Researcher: What is the starting design, and how does it sit on the target?

The target, a Muribaculaceae family 4 glycosyltransferase: MAVGRLVPEKGLHTLIETAPALREAGLRIVVAGGADHPTAYSAALTRLAAESGVVMTGAVDRSHINALLADAALFVMPSLHEGLPIALLEAMSHSLDVAVSDIESCRLPQLAPADFFPPGDAAALTALILDKTARHARRTYNLADYDWDRIAAAVLDLYHSL

The starting 84-residue minibinder: MNGMEKLRRLKEELAEALKRGASDEEIKEKAKRWLRYIMEGARDSASGLAEVRKMVRRMGEDPKLRDIFAQAFQEVLEEIERRQ

Predicted structure:
């Protein structure tokens, strides 16, 4: 499963390129998210996904994201660029195993070198997905620093300390 | 630096400005940098941005936060909506 806007920096084309090999292994790709504006890229991505049997949900609410993450075998973050990797943190909060593009913003201390693949490398991503889904394991992450209520409380504590 | 380290650094810059007694303008700009980073990361799904909106609205009901953070949030939200 992957989550993100249909823009080139999210790298979803790399994931969709894995679809033929994953289908042969009995795996299905689900992509949650959509385009704010249609572009040539988003249209081409949507056509490729349809031709490859990839499920594109469009934008979905929190309850649908939680249900998708609860049912997923693996979360994939194929991004070429990221700021704060919210979707990755959400997947980790559901104890999902992950396959992550090896970019600096996604090198969280909770992850190991074995969780990463070279950015844009569909063959490496295919191999990583197949290896991880064969084990089909949930993981425990220490996410003490990620919690929206704690983030809000920290800002309020900071403000009140004056 | 990873994405969580950058988030922490932006929060620490806001904290330092508050301790130093910086101007309201400087505090608002640092709050905007912090909020922009969070809200741009949350653009990847409607659920993520919806959670951030709920958090900021709850904070905006606090009289001590309403002016600076409400303005910062509104300005960042308008920036994000213009890019859509």
């Amino acid at each position: 499963m992957a989550v993100g806007r249909l823009v080139p920096e999210k790298g979803l084309h790399t994931l969709i390129e894995t679809a033929p090999a994953l289908r042969e292994a009995g795996l299905r790709i689900v992509v949650a998210g959509g385009a704010d504006h249609p572009t040539a890229y988003s249209a081409a991505l949507t056509r490729l996904a349809a031709e490859s049997g990839v499920v594109m949900t469009g934008a979905v609410d929190r309850s649908h994201i939680n249900a998708l993450l609860a049912d997923a075998a693996l979360f994939v973050m194929p991004s070429l660029h990221e700021g704060l990797p919210i979707a990755l943190l959400e997947a980790m909060s559901h104890s999902l195993d992950v396959a992550v593009s090896d970019i600096e913003s996604c090198r969280l201390p909770q992850l190991a070198p074995a969780d990463f693949f070279p950015p844009g490398d569909a063959a490496a991503l295919t191999a990583l997905i197949l290896d991880k889904t064969a084990r089909h394991a949930r993981r425990t992450y220490n996410l003490a620093d990620y919690d929206w209520d704690r983030i809000a409380a920290a800002v309020l504590d900071l403000y009140h300390s004056l | 630096m990873n994405g969580m380290e950058k988030l922490r650094r932006l929060k620490e810059e806001l904290a330092e400005a508050l301790k130093r007694g910086a101007s309201d303008e400087e505090i608002k700009e640092k709050a905007k940098r912090w909020l922009r980073y969070i809200m741009e990361g949350a653009r990847d799904s409607a659920s993520g941005l919806a959670e951030v909106r709920k958090m900021v609205r709850r904070m905006g009901e606090d009289p001590k936060l309403r002016d600076i953070f409400a303005q910062a949030f509104q300005e960042v939200l308008e920036e994000i909506e213009r890019r859509q």

Modeller: Three of its four helices cover the target's helix from Trp148 to Ser161, while the end of helix 2 reaches the target's Arg5 and Lys10. Nothing is measured in a lab: structures and outcomes alike are computed. Each design is compared with the running best.

Researcher: What does Met4Leu/Ala42Tyr do?

Modeller: It is predicted to strengthen binding, and both edits stay. In helix 2, Ala42 only grazed the target's Ile86; tyrosine lies against Ile86 and Trp148 and hydrogen-bonds to Tyr146, plausibly filling unused space. Leu4, in helix 1, keeps the target's Leu89 and Leu108 but loses Tyr146.

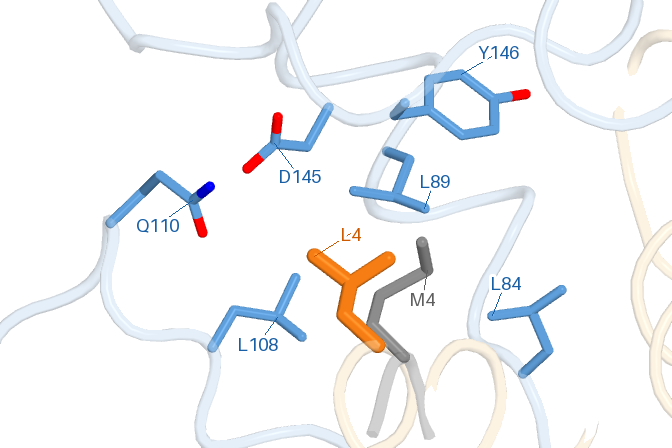
Met4Leu near the target's Leu89, Leu108 and Tyr146, with the old side chain gray, the new orange and target residues blue. The close-ups each come from a single predicted structure, whose polar contacts are dashed; the text follows the consensus of the predictions, so the two can differ.

Researcher: And Trp34Phe/Ala46Tyr?

Modeller: The calculation favors the pair, which carries forward. The binder's loop residue 46 had no lasting contact; its new ring covers the target's Gly4, Arg5, Gly33 and Ala59, and it hydrogen-bonds to Gly34's backbone. Small residues there probably leave room for a ring. Phe34, in helix 2, touches the target's Ile151 less than tryptophan did.

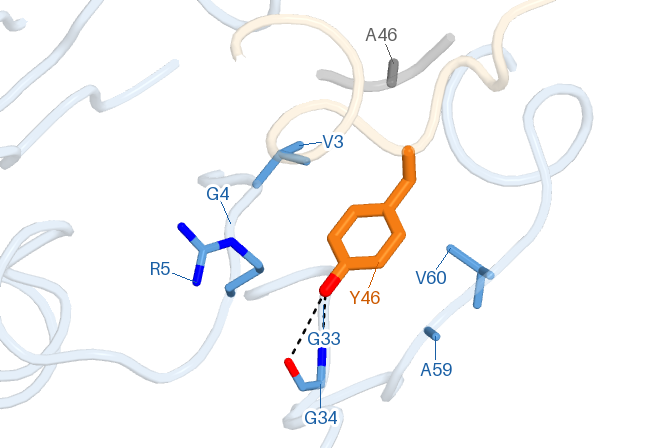
Ala46Tyr beside the target's Gly4, Arg5, Gly33, Gly34 and Ala59.

Researcher: What about Asn2Ser/Ser45Pro?

Modeller: This is expected to be a weaker binder. Both binder loop positions lose contact: Ser2 only brushes the target where asparagine rested on Arg107 and Leu108, and Pro45 gives up serine's contacts with the target's Ile86 and Ala87.

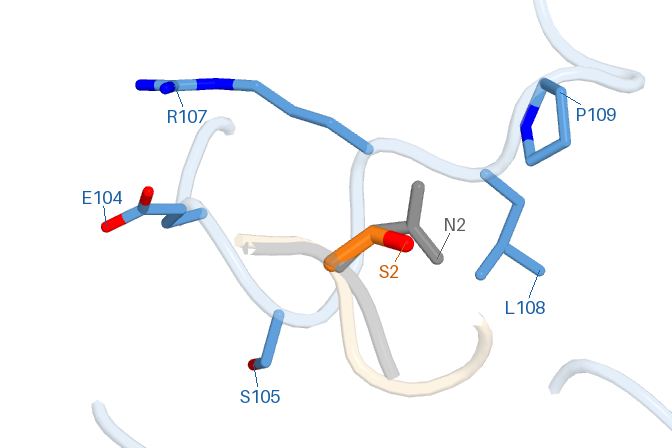
Asn2Ser near the target's Ser105, Arg107 and Leu108.

Researcher: Gly3Ala on its own?

Modeller: Binding is predicted to strengthen, so it stays. At the start of helix 1, alanine keeps the backbone hydrogen bond to the target's Ser105 and adds packing against Leu84 and Pro85. The methyl probably fills a small hydrophobic gap and may steady the helix.

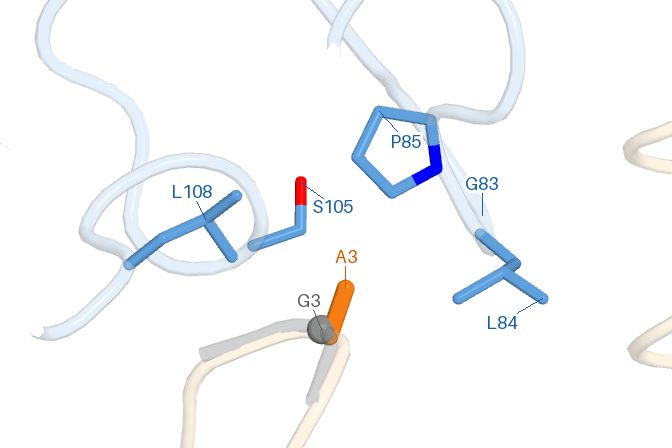
Gly3Ala beside the target's Leu84, Pro85 and Ser105.

Researcher: How does Lys19Arg/Glu51Asn fare?

Modeller: It is strongly disfavored by the calculation. In helix 1, Arg19 loses lysine's contacts with the target's Leu158 and Leu162. In helix 3, Asn51 leans on the target's Trp148, which glutamate only skimmed, while the binder's Leu7 loses Trp148. Either edit could be responsible.

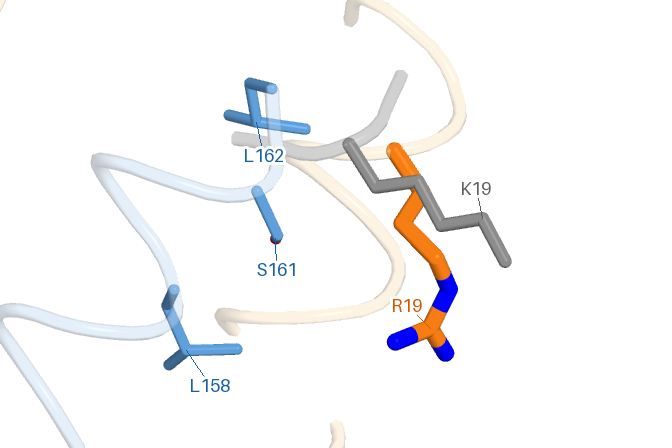
Lys19Arg near the target's Leu158 and Leu162.

Researcher: And Glu51Asn/Asp62Glu?

Modeller: A much weaker binder is expected. Asn51 hardly reaches the target, and the binder's loop residue 62 still meets the target's Tyr159 and hydrogen-bonds to His160. These contacts explain little, but Glu51Asn is common to both recent setbacks, making it a suspect.

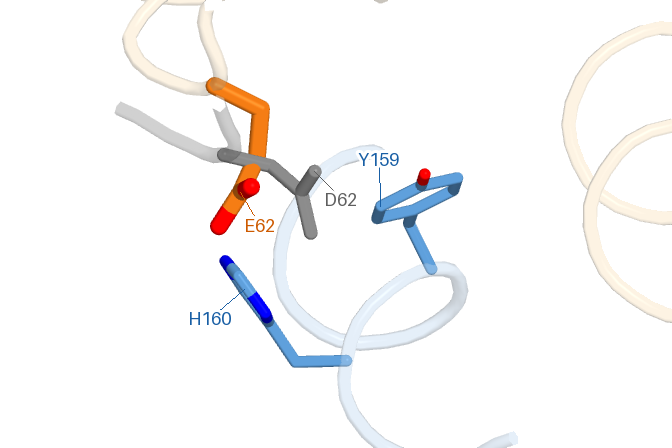
Asp62Glu beside the target's Tyr159 and His160.

Researcher: What happens with Met1Ala/Asn2Leu/Ser47Trp/Glu51Gly?

Modeller: It is predicted to weaken binding sharply, and the binder cannot be placed reliably. Previously, its Asn2 hydrogen-bonded to the target's Arg107 backbone, and its loop residue Ser47 to Arg62 and Glu90. Leucine's side chain cannot hydrogen-bond and tryptophan is far bulkier than serine, but no single cause can be identified.

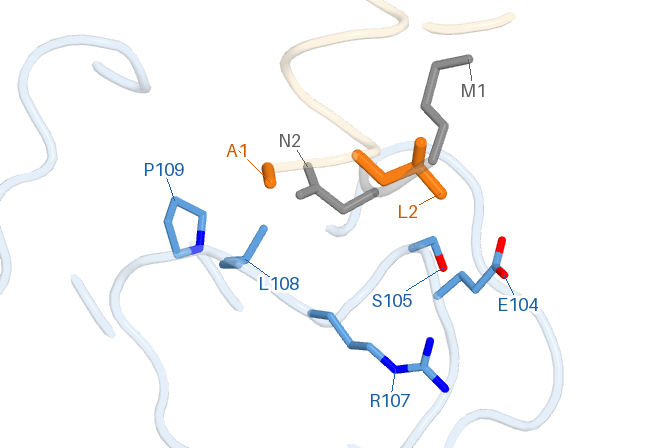
Met1Ala and Asn2Leu near the target's Glu104, Ser105 and Arg107.

Researcher: Lys11Gln/Asp62Glu?

Modeller: This is expected to be a stronger binder and becomes the running best. Gln11, in helix 1, still sits on the target's Ile151 and Val155, where a neutral side chain may suit the hydrophobic surface better. Glu62 keeps aspartate's contacts, and the binder's Arg8 gains a salt bridge to the target's Asp145. Asp62Glu thus looks tolerable, adding suspicion to Glu51Asn.

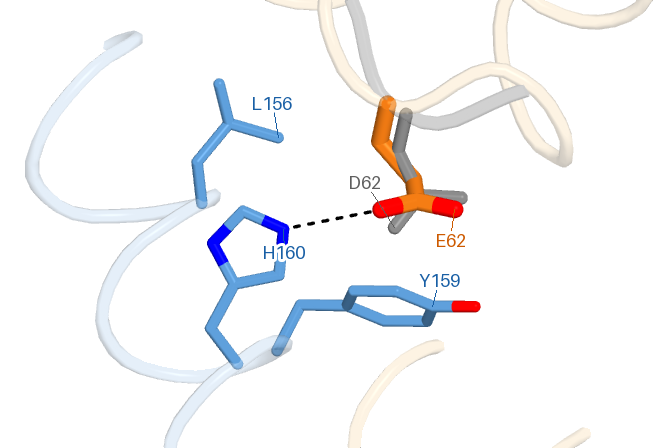
Asp62Glu with the target's Leu156, Tyr159 and His160.

Researcher: What of Ile38Trp/Asp44Glu, in helix 2?

Modeller: The calculation heavily disfavors it, and the binder shifts. Ile38 nestled against the target's Leu84 and Trp148; tryptophan meets Ile151 instead, perhaps being too large for that space. Glu44 retains aspartate's salt bridges to the target's Arg5 and Lys10.

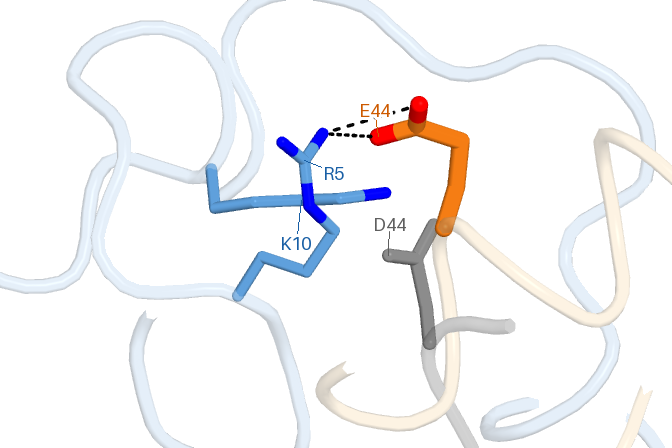
Asp44Glu with the target's Arg5 and Lys10.

Researcher: And Asn2Phe/Arg43His?

Modeller: Predicted binding is much weaker. Phe2 moves to the target's Glu104, losing the Arg107 hydrogen bond, and the binder's Ala3 loses its bond to the target's Ser105. His43, in helix 2, avoids arginine's like-charge pairing with the target's Arg5 but forfeits that packing too.

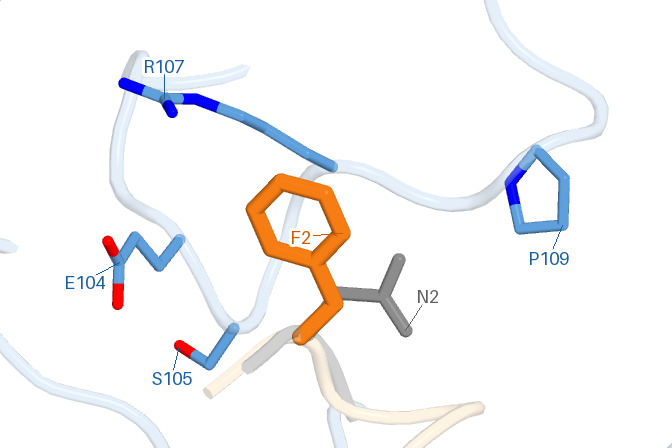
Asn2Phe near the target's Glu104, Ser105 and Arg107.

Researcher: How about Leu4Met/Phe34Trp/Tyr46Gly/Ser47Lys?

Modeller: This design is disfavored by the calculation. Gly46 surrenders the tyrosine's packing and its hydrogen bond to the target's Gly34, a likely cost. Lys47 forms a salt bridge with the target's Glu90 but puts positive charge beside Arg62. Met4 loses the target's Pro109, while Trp34 keeps Ile151.

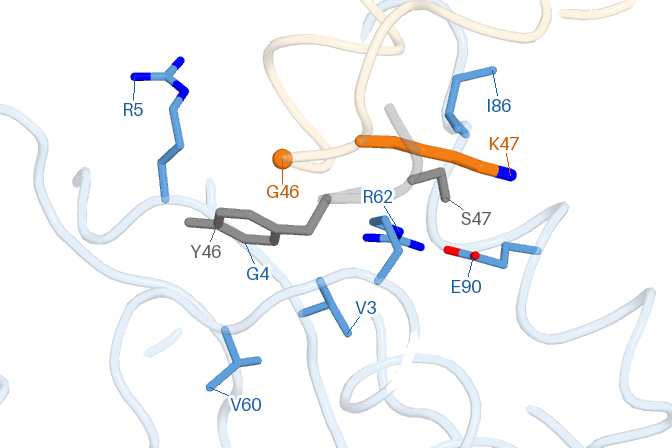
Tyr46Gly and Ser47Lys near the target's Val3, Arg62 and Glu90.

Researcher: Asn2Asp/Leu18Val/Arg58Glu/Leu65Phe?

Modeller: It is expected to bind far more weakly, in a shifted position. Glu58, in helix 3, loses arginine's salt bridge to the target's Asp149 and may repel it. Asp2 loses the hydrogen bond to the target's Arg107. Val18, in helix 1, trades the target's Tyr159 for Leu158 and Leu162, while Phe65, in helix 4, stays on Tyr159.

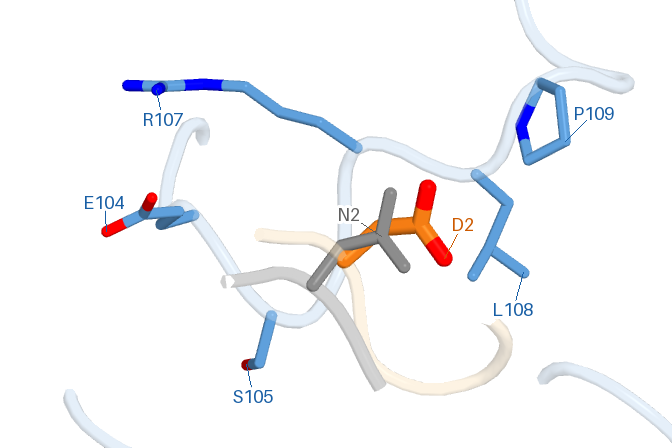
Asn2Asp near the target's Ser105, Arg107 and Leu108.

Researcher: What does Gln11Glu/Ser47Tyr do?

Modeller: The pair is predicted to weaken binding. Glu11 withdraws from the target's Ile151 and Val155, perhaps because a short acidic side chain suits them poorly. Tyr47 keeps serine's hydrogen bonds to the target's Arg62 and Glu90 and adds Ile86, so extra contact need not mean a better design.

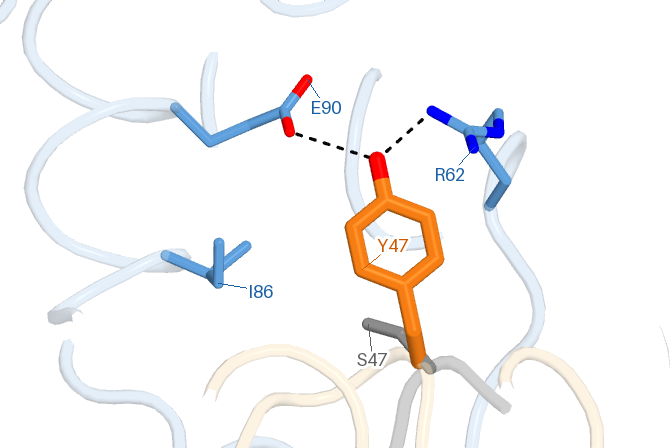
Ser47Tyr with the target's Arg62, Ile86 and Glu90, the old binder overlaid on the new pose.

Researcher: And Asn2Gln/Lys19Ala?

Modeller: A weaker binder is expected. Gln2 keeps the amide but loses the hydrogen bond to the target's Arg107, suggesting that length matters. Ala19 scarcely reaches the target's Leu162, where lysine rested.

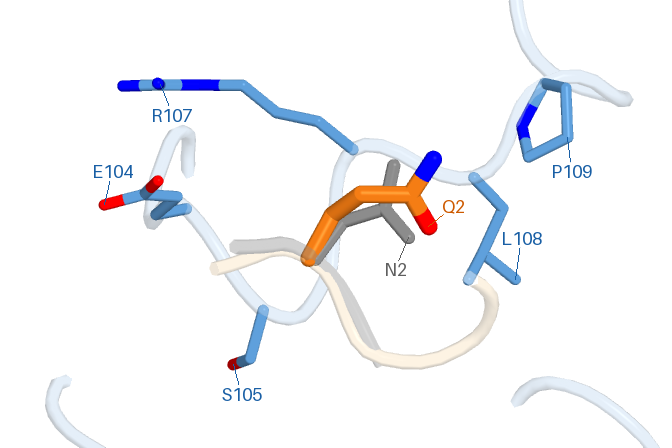
Asn2Gln near the target's Ser105 and Arg107.

Researcher: Glu12Met/Lys19Arg/Met59Phe/Ala70Tyr?

Modeller: The calculation favors it, and all four are kept. Met12, in helix 1, reaches the target's Leu158, where glutamate made no lasting contact. Phe59, in helix 3, adds the target's Leu156 to Ala152 and Val155. Wider hydrophobic coverage plausibly helps. Arg19 holds the target's Leu162 this time, and Tyr70, in helix 4, stays off the interface.

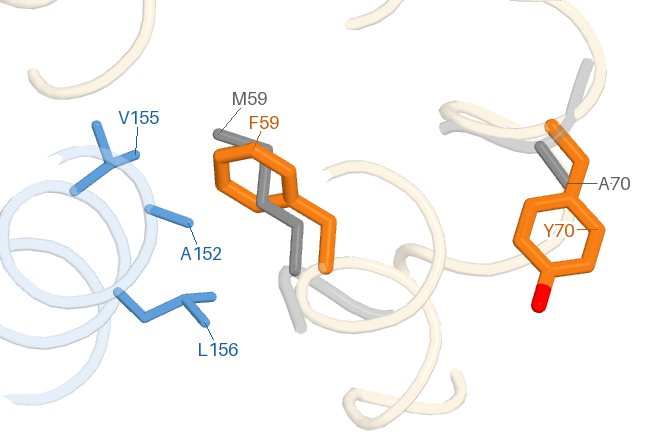
Met59Phe and Ala70Tyr, with the target's Ala152, Val155 and Leu156.

Researcher: What about Gly60Ala/Ile80Leu?

Modeller: It is predicted to weaken binding greatly. Neither position, in binder helices 3 and 4, has a steady target contact before or after. The binder's Leu4 slips off the target's Pro109 and Asp145, but the contacts leave the cause unclear.

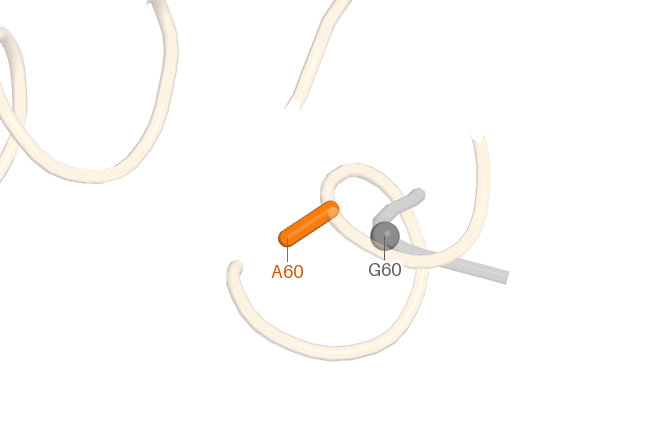
Gly60Ala, with no target residue close enough to draw.

Researcher: Which design is best overall?

Modeller: The one that adds Glu12Met/Lys19Arg/Met59Phe/Ala70Tyr to the earlier Met4Leu/Ala42Tyr, Trp34Phe/Ala46Tyr, Gly3Ala and Lys11Gln/Asp62Glu. It is expected to be a far stronger binder than the start, with a confidently modelled interface.

Its sequence: MNALEKLRRLQMELAEALRRGASDEEIKEKAKRFLRYIMEGYRDSYSGLAEVRKMVRRFGEEPKLRDIFYQAFQEVLEEIERRQ

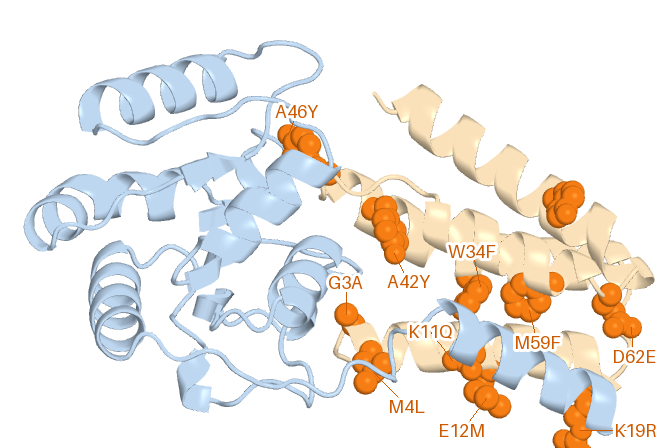
The final complex, target pale blue and binder pale orange, with side chains that differ from the start as orange spheres.

Researcher: So what does this target want from a binder?

Modeller: The predictions favor hydrophobic coverage of the target's Trp148 to Leu162 stretch by the binder's Met12, Leu18, Ile38 and Phe59, with neutral Gln11 alongside. They also favor tyrosines at binder positions 42 and 46, which combine packing with hydrogen bonds, and alanine at 3, the only edit tested alone.

Favored designs keep polar pairs, binder first: Asn2 with Arg107's backbone, Arg8 with Asp145, Asp44 with Arg5 and Lys10, Ser47 with Arg62 and Glu90, Arg58 with Asp149, and Glu62 with His160.

The predictions argue against replacing the binder's Asn2, Ser47 or Glu51, enlarging Ile38, stripping Tyr46, or placing acids at 11 or 58. Those edits all came with others, so each warning is an inference.